# Nanobody variants against a Peribacillus DUF1878 family protein

Target, a DUF1878 family protein from Peribacillus: MNQEEKIKELEYELFLLKHAFFKLQASMAPNLKSRYYELLSHGFTEQEVSELDRFFMWVYGTKNYPTKEEMRKKMADIKNMEMEELHIASVKKILLAYQADGVFPVIDFILEDFQNVDVNTEK

Starting nanobody, numbered sequentially along its chain: QVQLVETGGGLVQPGGSLRLSCTASGFSVRLFNLYWVRQAPGKGLEWLSEIKRIEGETSYADSVKGRFTISRDNAKNTLYLQMNSLQPDDTAVYFCAKPDPLLMSLDPSSFHWGQGTQVTVSS

Folding the sequences together gives this model.
């Protein structure tokens, strides 16, 4: 089997695994807070995650925290979206998933401006 | 959407007092580091005071320490600068400022500024 055929097989296995995982998650863990789940669910590329992580490190180092709308704008820019296409509830869900993983302490401070945002209003 | 509006400037005699107000909209003054800055005629910006988010730790430039007091009223969403023992070299336009981390820069161009309020100290 050549390398191109191996890649196609792996891509199909990933497709099956991803869809099985989402079915399992919906059935058994509907309130899952996982950074990788939310990144996968929103279609983040490796470069987009790197840009987001770099932003979080910069904010933490400078203590210049974004407002919730500034955070929404930044995330929309990273994803090459219009701000109106990215709901504030989705921004909060991604931040909560990052918070649950505990890798970026800055998330706690950013989330303080999101207290009045309801993550359940989109669904 | 972030807006800052300074008021309370005016003409005062040497040794007098003024209280400047900065009314904020589009964000909660409790949740962000905020600054008072002045610009005397023909001079650059002088950063006078900082109040930190949440706990409200304050700091001051040596030129105003002991005479000026930064404070905020979270219920009115307003930042204050109490200025005592004013002298002619305190004559300047006074601004409040809030950083915007979108561009990941601390240059003055990466801040939201009010329009400023003129303080003139003369006999």
């Amino acid at each position: 089997m050549n390398q191109e055929e191996k890649i196609k097989e792996l891509e199909y296995e990933l497709f099956l695994l991803k869809h099985a995982f989402f079915k399992l998650q919906a059935s058994m863990a509907p309130n899952l807070k996982s950074r990788y789940y939310e990144l996968l669910s929103h279609g983040f590329t490796e470069q987009e995650v790197s840009e987001l992580d770099r932003f979080f490190m910069w904010v933490y180092g400078t203590k210049n925290y974004p407002t919730k709308e500034e955070m929404r704008k930044k995330m929309a820019d990273i994803k090459n979206m219009e701000m109106e296409e990215l709901h504030i509830a989705s921004v909060k869900k991604i931040l909560l998933a990052y918070q649950a993983d505990g890798v970026f302490p800055v998330i706690d401070f950013i989330l303080e401006d999101f207290q009045n945002v309801d993550v359940n209003t989109e669904k | 959407q972030v807006q800052l509006v300074e008021t309370g400037g005016g003409l005062v005699q040497p040794g007098g007092s003024l209280r400047l107000s900065c009314t904020a909209s589009g964000f909660s003054v409790r949740l962000f580091n905020l600054y008072w800055v002045r610009q005397a005629p023909g001079k650059g910006l002088e950063w006078l005071s900082e109040i930190k988010r949440i706990e409200g730790e304050t700091s001051y430039a040596d030129s105003v320490k002991g005479r000026f007091t930064i404070s905020r009223d979270n219920a009115k969403n307003t930042l204050y600068l109490q200025m005592n023992s004013l002298q002619p070299d305190d004559t300047a336009v006074y601004f409040c400022a809030k950083p915007d981390p979108l561009l990941m820069s601390l240059d003055p161009s990466s801040f939201h500024w009010g329009q400023g309020t003129q303080v003139t100290v003369s006999s």

All structures and outcomes here are computed predictions, and none rests on a binding measurement.

## Binder loops facing target Lys74, Glu112 and Trp58

Candidate 1, p.Leu102Arg in CDR3, is a far poorer predicted binder than the starting parent sequence. Binder Leu102 lies against target Lys73 and Lys74, and its backbone hydrogen-bonds to Lys74. With arginine, the nanobody has no reliable placement, plausibly because the two lysines repel the added positive charge.

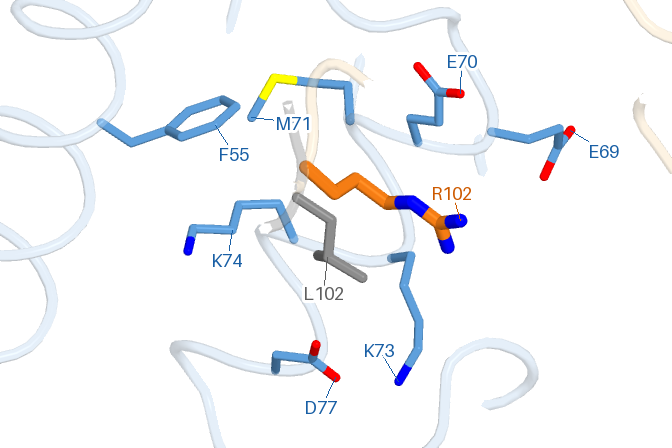
The p.Leu102Arg edit overlaid on the parent pose near target Lys73 and Lys74, with the old side chain gray, the new one orange and target residues blue. The close-ups each come from a single predicted structure, whose polar contacts are dashed; the text counts only contacts that most of the models share.

Candidate 2, p.Arg53Ile in CDR2, comes out about level with the parent sequence and is not kept. Binder Arg53 touches target Tyr65 and Phe109, hydrogen-bonds to the Phe109 backbone and forms a salt bridge with Glu112. Isoleucine retains only the Tyr65 contact, so the contacts do not explain the even result.

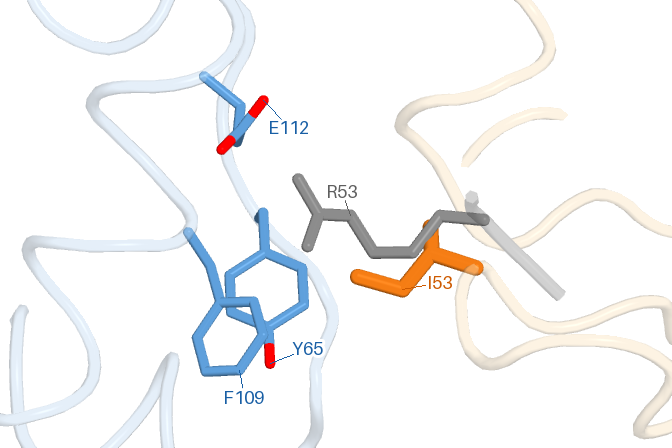
The p.Arg53Ile edit beside target Tyr65, Phe109 and Glu112.

Candidate 3, p.Leu31Ala in CDR1, is far inferior by the score. Binder Leu31 rests against target Glu112 and Asp113, whereas the alanine variant docks only uncertainly. A methyl group is probably too short to cover this surface.

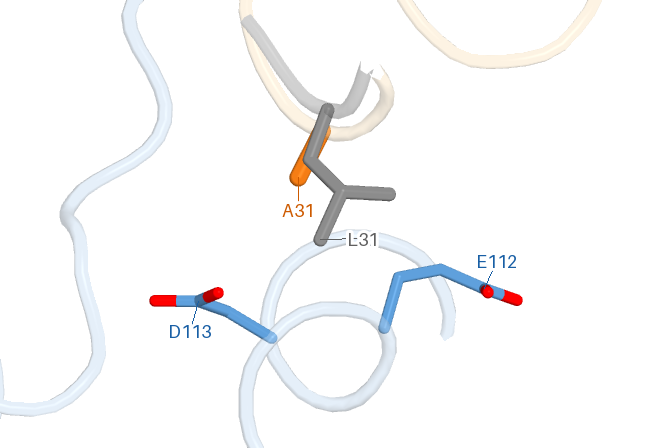
The p.Leu31Ala edit beside target Glu112 and Asp113.

Candidate 4, p.Phe32Leu/p.Leu106Tyr, is expected to reduce affinity sharply. In the parent sequence, the CDR1 Phe32 ring spans target Tyr65, Pro66, Thr67 and Asp113, while CDR3 Leu106 meets target Trp58. The variant gives no dependable complex. Loss of the flat ring or crowding beside Trp58 could be responsible, and the pair does not separate them.

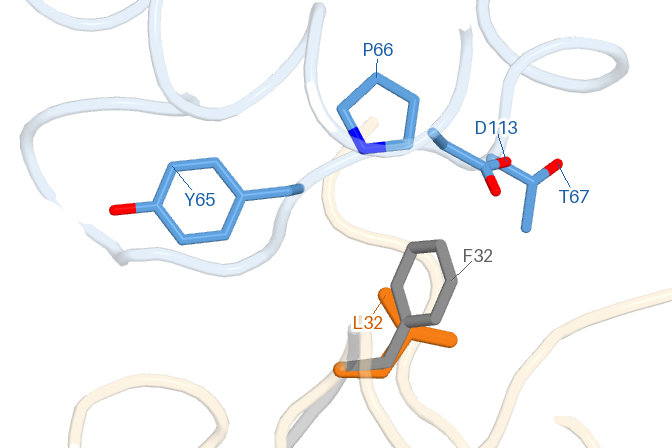
The p.Phe32Leu edit overlaid on the parent pose near target Tyr65, Pro66, Thr67 and Asp113.

Candidate 5, p.Met104Ile in CDR3, comes out far behind in the prediction. Binder Met104 fits against Arg54, Phe55 and Trp58 on a target helix, with a backbone hydrogen bond to Trp58. Isoleucine leaves the binding mode unresolved. It is also hydrophobic, but branches near the backbone and may not follow the path of the longer, flexible methionine.

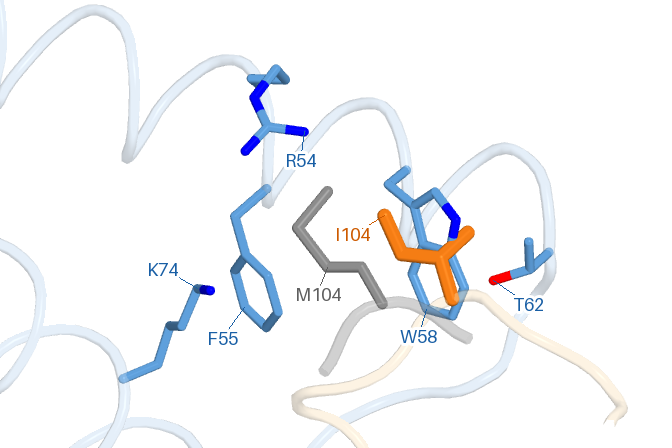
The p.Met104Ile edit overlaid on the parent pose near target Arg54, Phe55 and Trp58.

Candidate 6, p.Leu31Arg, is a much poorer predicted binder. The leucine contacts with target Glu112 and Asp113 give way to an uncertain interface, although arginine might seem suited to two acids. Together with the alanine result, this suggests that leucine's size and shape matter more here than complementary charge.

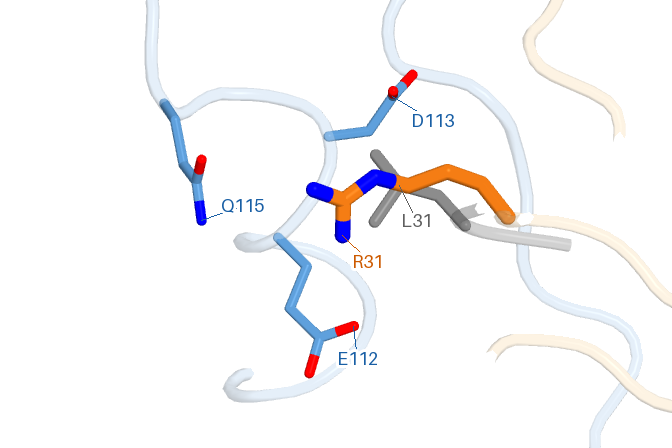
The p.Leu31Arg edit beside target Glu112, Asp113 and Gln115.

## Around target Glu70, Tyr65 and Glu112

Candidate 7, p.Asp100Asn in CDR3, is superior by the score and becomes the parent sequence. Binder Asp100 presses against target Glu70, bringing two negative charges together. Asparagine is similar in size but neutral, and only grazes Glu70. The gain likely reflects relief of repulsion.

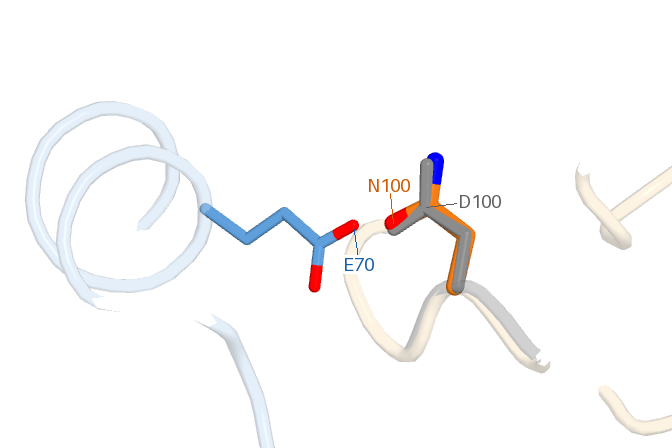
The p.Asp100Asn edit beside target Glu70.

Candidate 8, p.Phe32Lys/p.Arg53Leu, falls far behind the new parent sequence in the prediction. It removes both the binder ring lying over target Tyr65 to Thr67 and the charge that pairs with target Glu112, and no trustworthy arrangement emerges. Either loss could contribute.

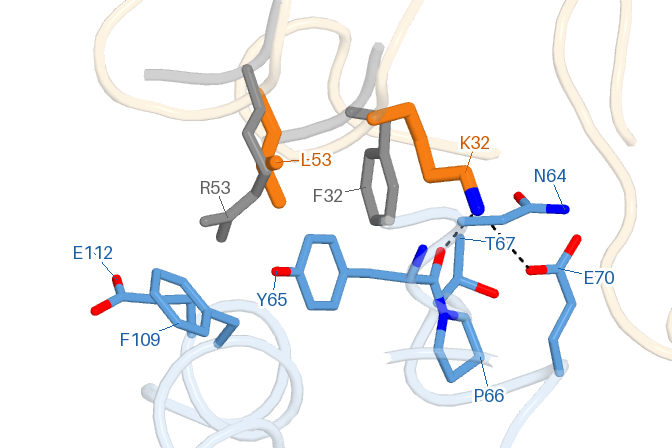
The p.Phe32Lys/p.Arg53Leu edits near target Tyr65, Pro66, Thr67, Phe109 and Glu112.

Candidate 9, p.Ile54Lys/p.Leu102Val, is expected to enhance affinity, and both edits join Asn100 in the parent sequence. In CDR2, Ile54 hardly reaches target Glu112, whereas Lys54 lies against it and forms a salt bridge. Binder Val102 keeps the Lys73 contact and the backbone hydrogen bond to Lys74, while trading packing against target Lys74 for Glu70. Binder Pro101 loses its contact with target Tyr65. The new salt bridge is an appealing explanation, but neither edit is tested alone.

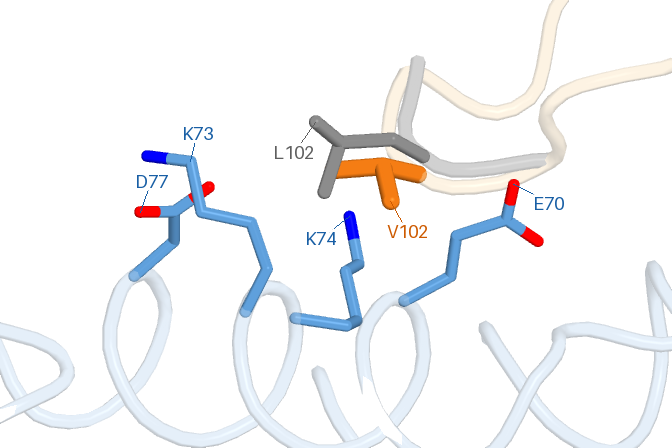
The p.Leu102Val edit among target Glu70, Lys73, Lys74 and Asp77.

## The target loop from Lys63 to Thr67 and its neighbours

Candidate 10, p.Phe32Ile/p.Ser105Ile, is inferior by the score. Binder Ile32 only brushes target Tyr65 and Thr67, where phenylalanine covers these along with Pro66 and Asp113. CDR3 position 105 skims target Trp58 with either side chain, and binder His112 loses its hydrogen bond to target Glu70. The contacts point toward the missing ring, though the second edit may share the cost.

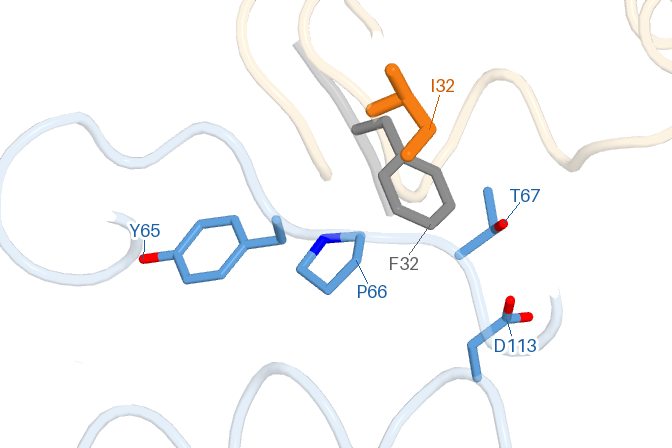
The p.Phe32Ile edit beside target Tyr65, Pro66, Thr67 and Asp113.

Candidate 11, p.Pro99Glu, is a far poorer predicted binder. Binder Pro99 sits against target Asn64, and the glutamate variant cannot be placed with confidence. Proline restricts the backbone, so it may hold CDR3 in a shape that a flexible, charged residue does not maintain.

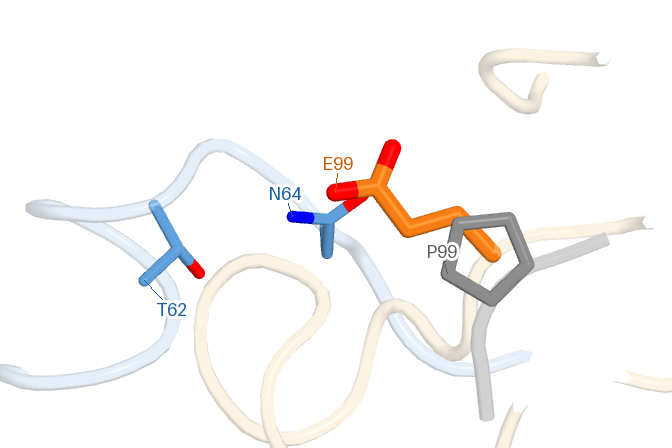
The p.Pro99Glu edit overlaid on the parent pose near target Thr62 and Asn64.

Candidate 12, p.Leu106Val, leaves predicted affinity essentially unchanged and is not carried forward. Valine meets target Trp58 as leucine does, and binder Pro101 regains its contact with target Tyr65. A smaller aliphatic side chain appears sufficient here.

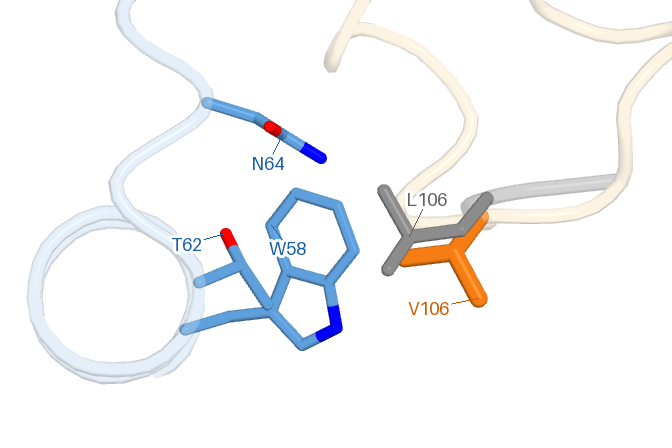
The p.Leu106Val edit beside target Trp58, Thr62 and Asn64.

Candidate 13 repeats p.Arg53Ile on the current parent sequence and comes out behind in the prediction. Isoleucine again keeps target Tyr65 but gives up Phe109 and the Glu112 salt bridge. The same edit is neutral in candidate 2, so the value of binder Arg53 seems to depend on the surrounding sequence. The contacts do not show why.

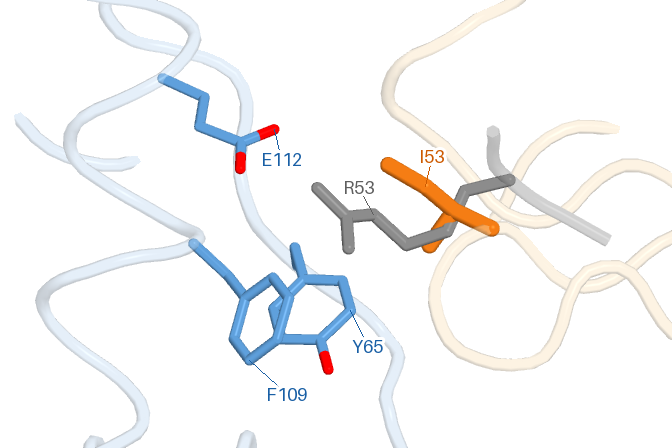
The p.Arg53Ile edit with target Tyr65, Phe109 and Glu112.

Candidate 14, p.Phe32Glu, is expected to reduce affinity greatly. The broad contact of binder Phe32 with the target loop is replaced by no well-defined interface. Glutamate lacks the aromatic face and would bring a negative charge near target Asp113. This single edit supports the inference from the paired ones that the ring matters.

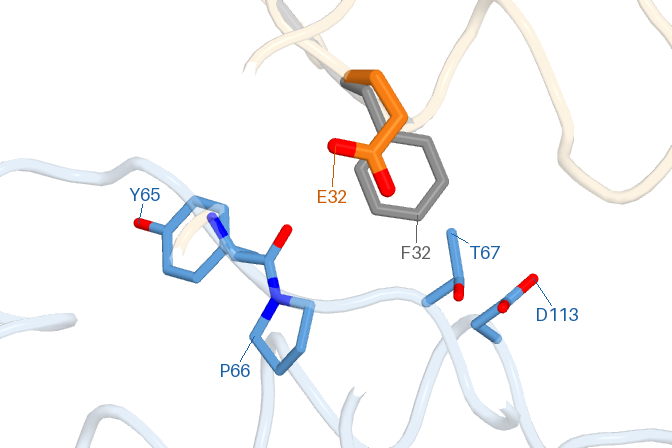
The p.Phe32Glu edit overlaid on the parent pose near target Tyr65, Pro66, Thr67 and Asp113.

## The flanks of CDR3

Candidate 15, p.Ser110Gly, is a better predicted binder and becomes the parent sequence. Neither residue makes a lasting target contact. Elsewhere, binder Pro101 regains target Tyr65 and binder Leu106 adds target Thr62. Glycine permits backbone angles that are unfavorable for serine, which may let CDR3 settle more closely.

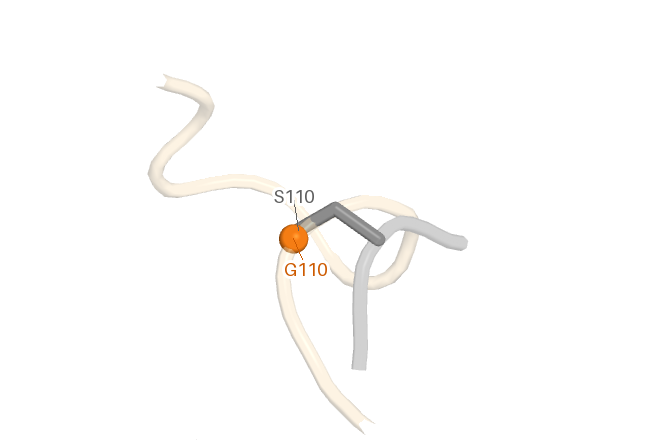
The p.Ser110Gly edit, with no target residue near enough to draw.

Candidate 16, p.Asn100Ile, is greatly inferior by the score. Binder Asn100 has only a glancing contact with target Glu70, yet isoleucine leaves the docking uncertain. So small a contact does not explain the loss. Both aspartate and asparagine support a defined complex, so the loop may need a small polar residue here.

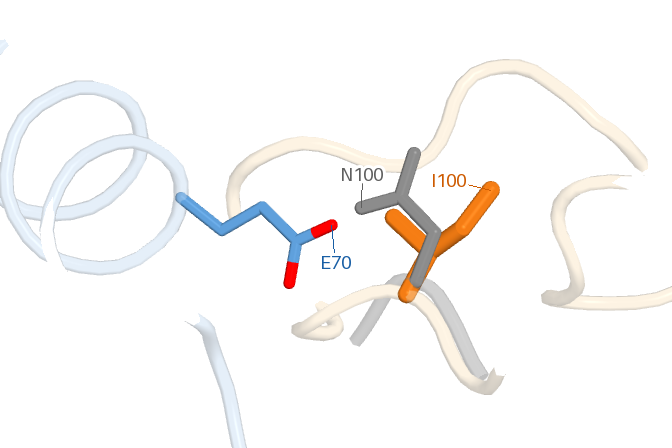
The p.Asn100Ile edit overlaid on the parent pose near target Glu70.

## The whole interface

The best design is candidate 15, which carries p.Ile54Lys/p.Asp100Asn/p.Leu102Val/p.Ser110Gly. It is a far better predicted binder than the start, and its interface is modelled with confidence.

Final sequence: QVQLVETGGGLVQPGGSLRLSCTASGFSVRLFNLYWVRQAPGKGLEWLSEIKRKEGETSYADSVKGRFTISRDNAKNTLYLQMNSLQPDDTAVYFCAKPNPVLMSLDPSGFHWGQGTQVTVSS

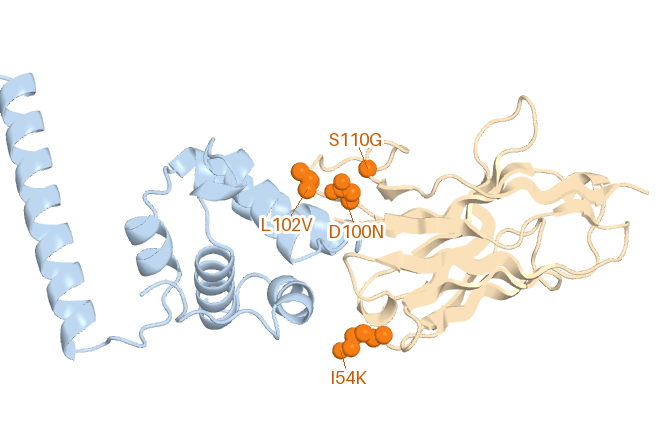
The final complex, with the target pale blue, the binder pale orange and side chains that differ from the start as orange spheres.

The predictions favor a binder that covers the target loop and neighbouring helices with well-fitted nonpolar side chains. In CDR1, that means Leu31 against target Glu112 and Asp113, and aromatic Phe32 over Tyr65 to Thr67. In CDR3, it means Pro99 and Pro101 around target Asn64, flexible Met104 against Phe55 and Trp58, and leucine or valine at 102 and 106. Glycine is favored at binder position 110, away from direct contact.

Around this core, the favored design pairs binder Arg53 and Lys54 with target Glu112, and binder Asn33 hydrogen-bonds to the target Lys63 backbone. Binder Lys98 and His112 engage target Glu70, with neutral, polar Asn100 alongside.

The predictions disfavor alanine or arginine at binder position 31, loss of the ring at 32, glutamate at 99, aspartate and especially isoleucine at 100, arginine at 102 beside the target lysines, and isoleucine at 104.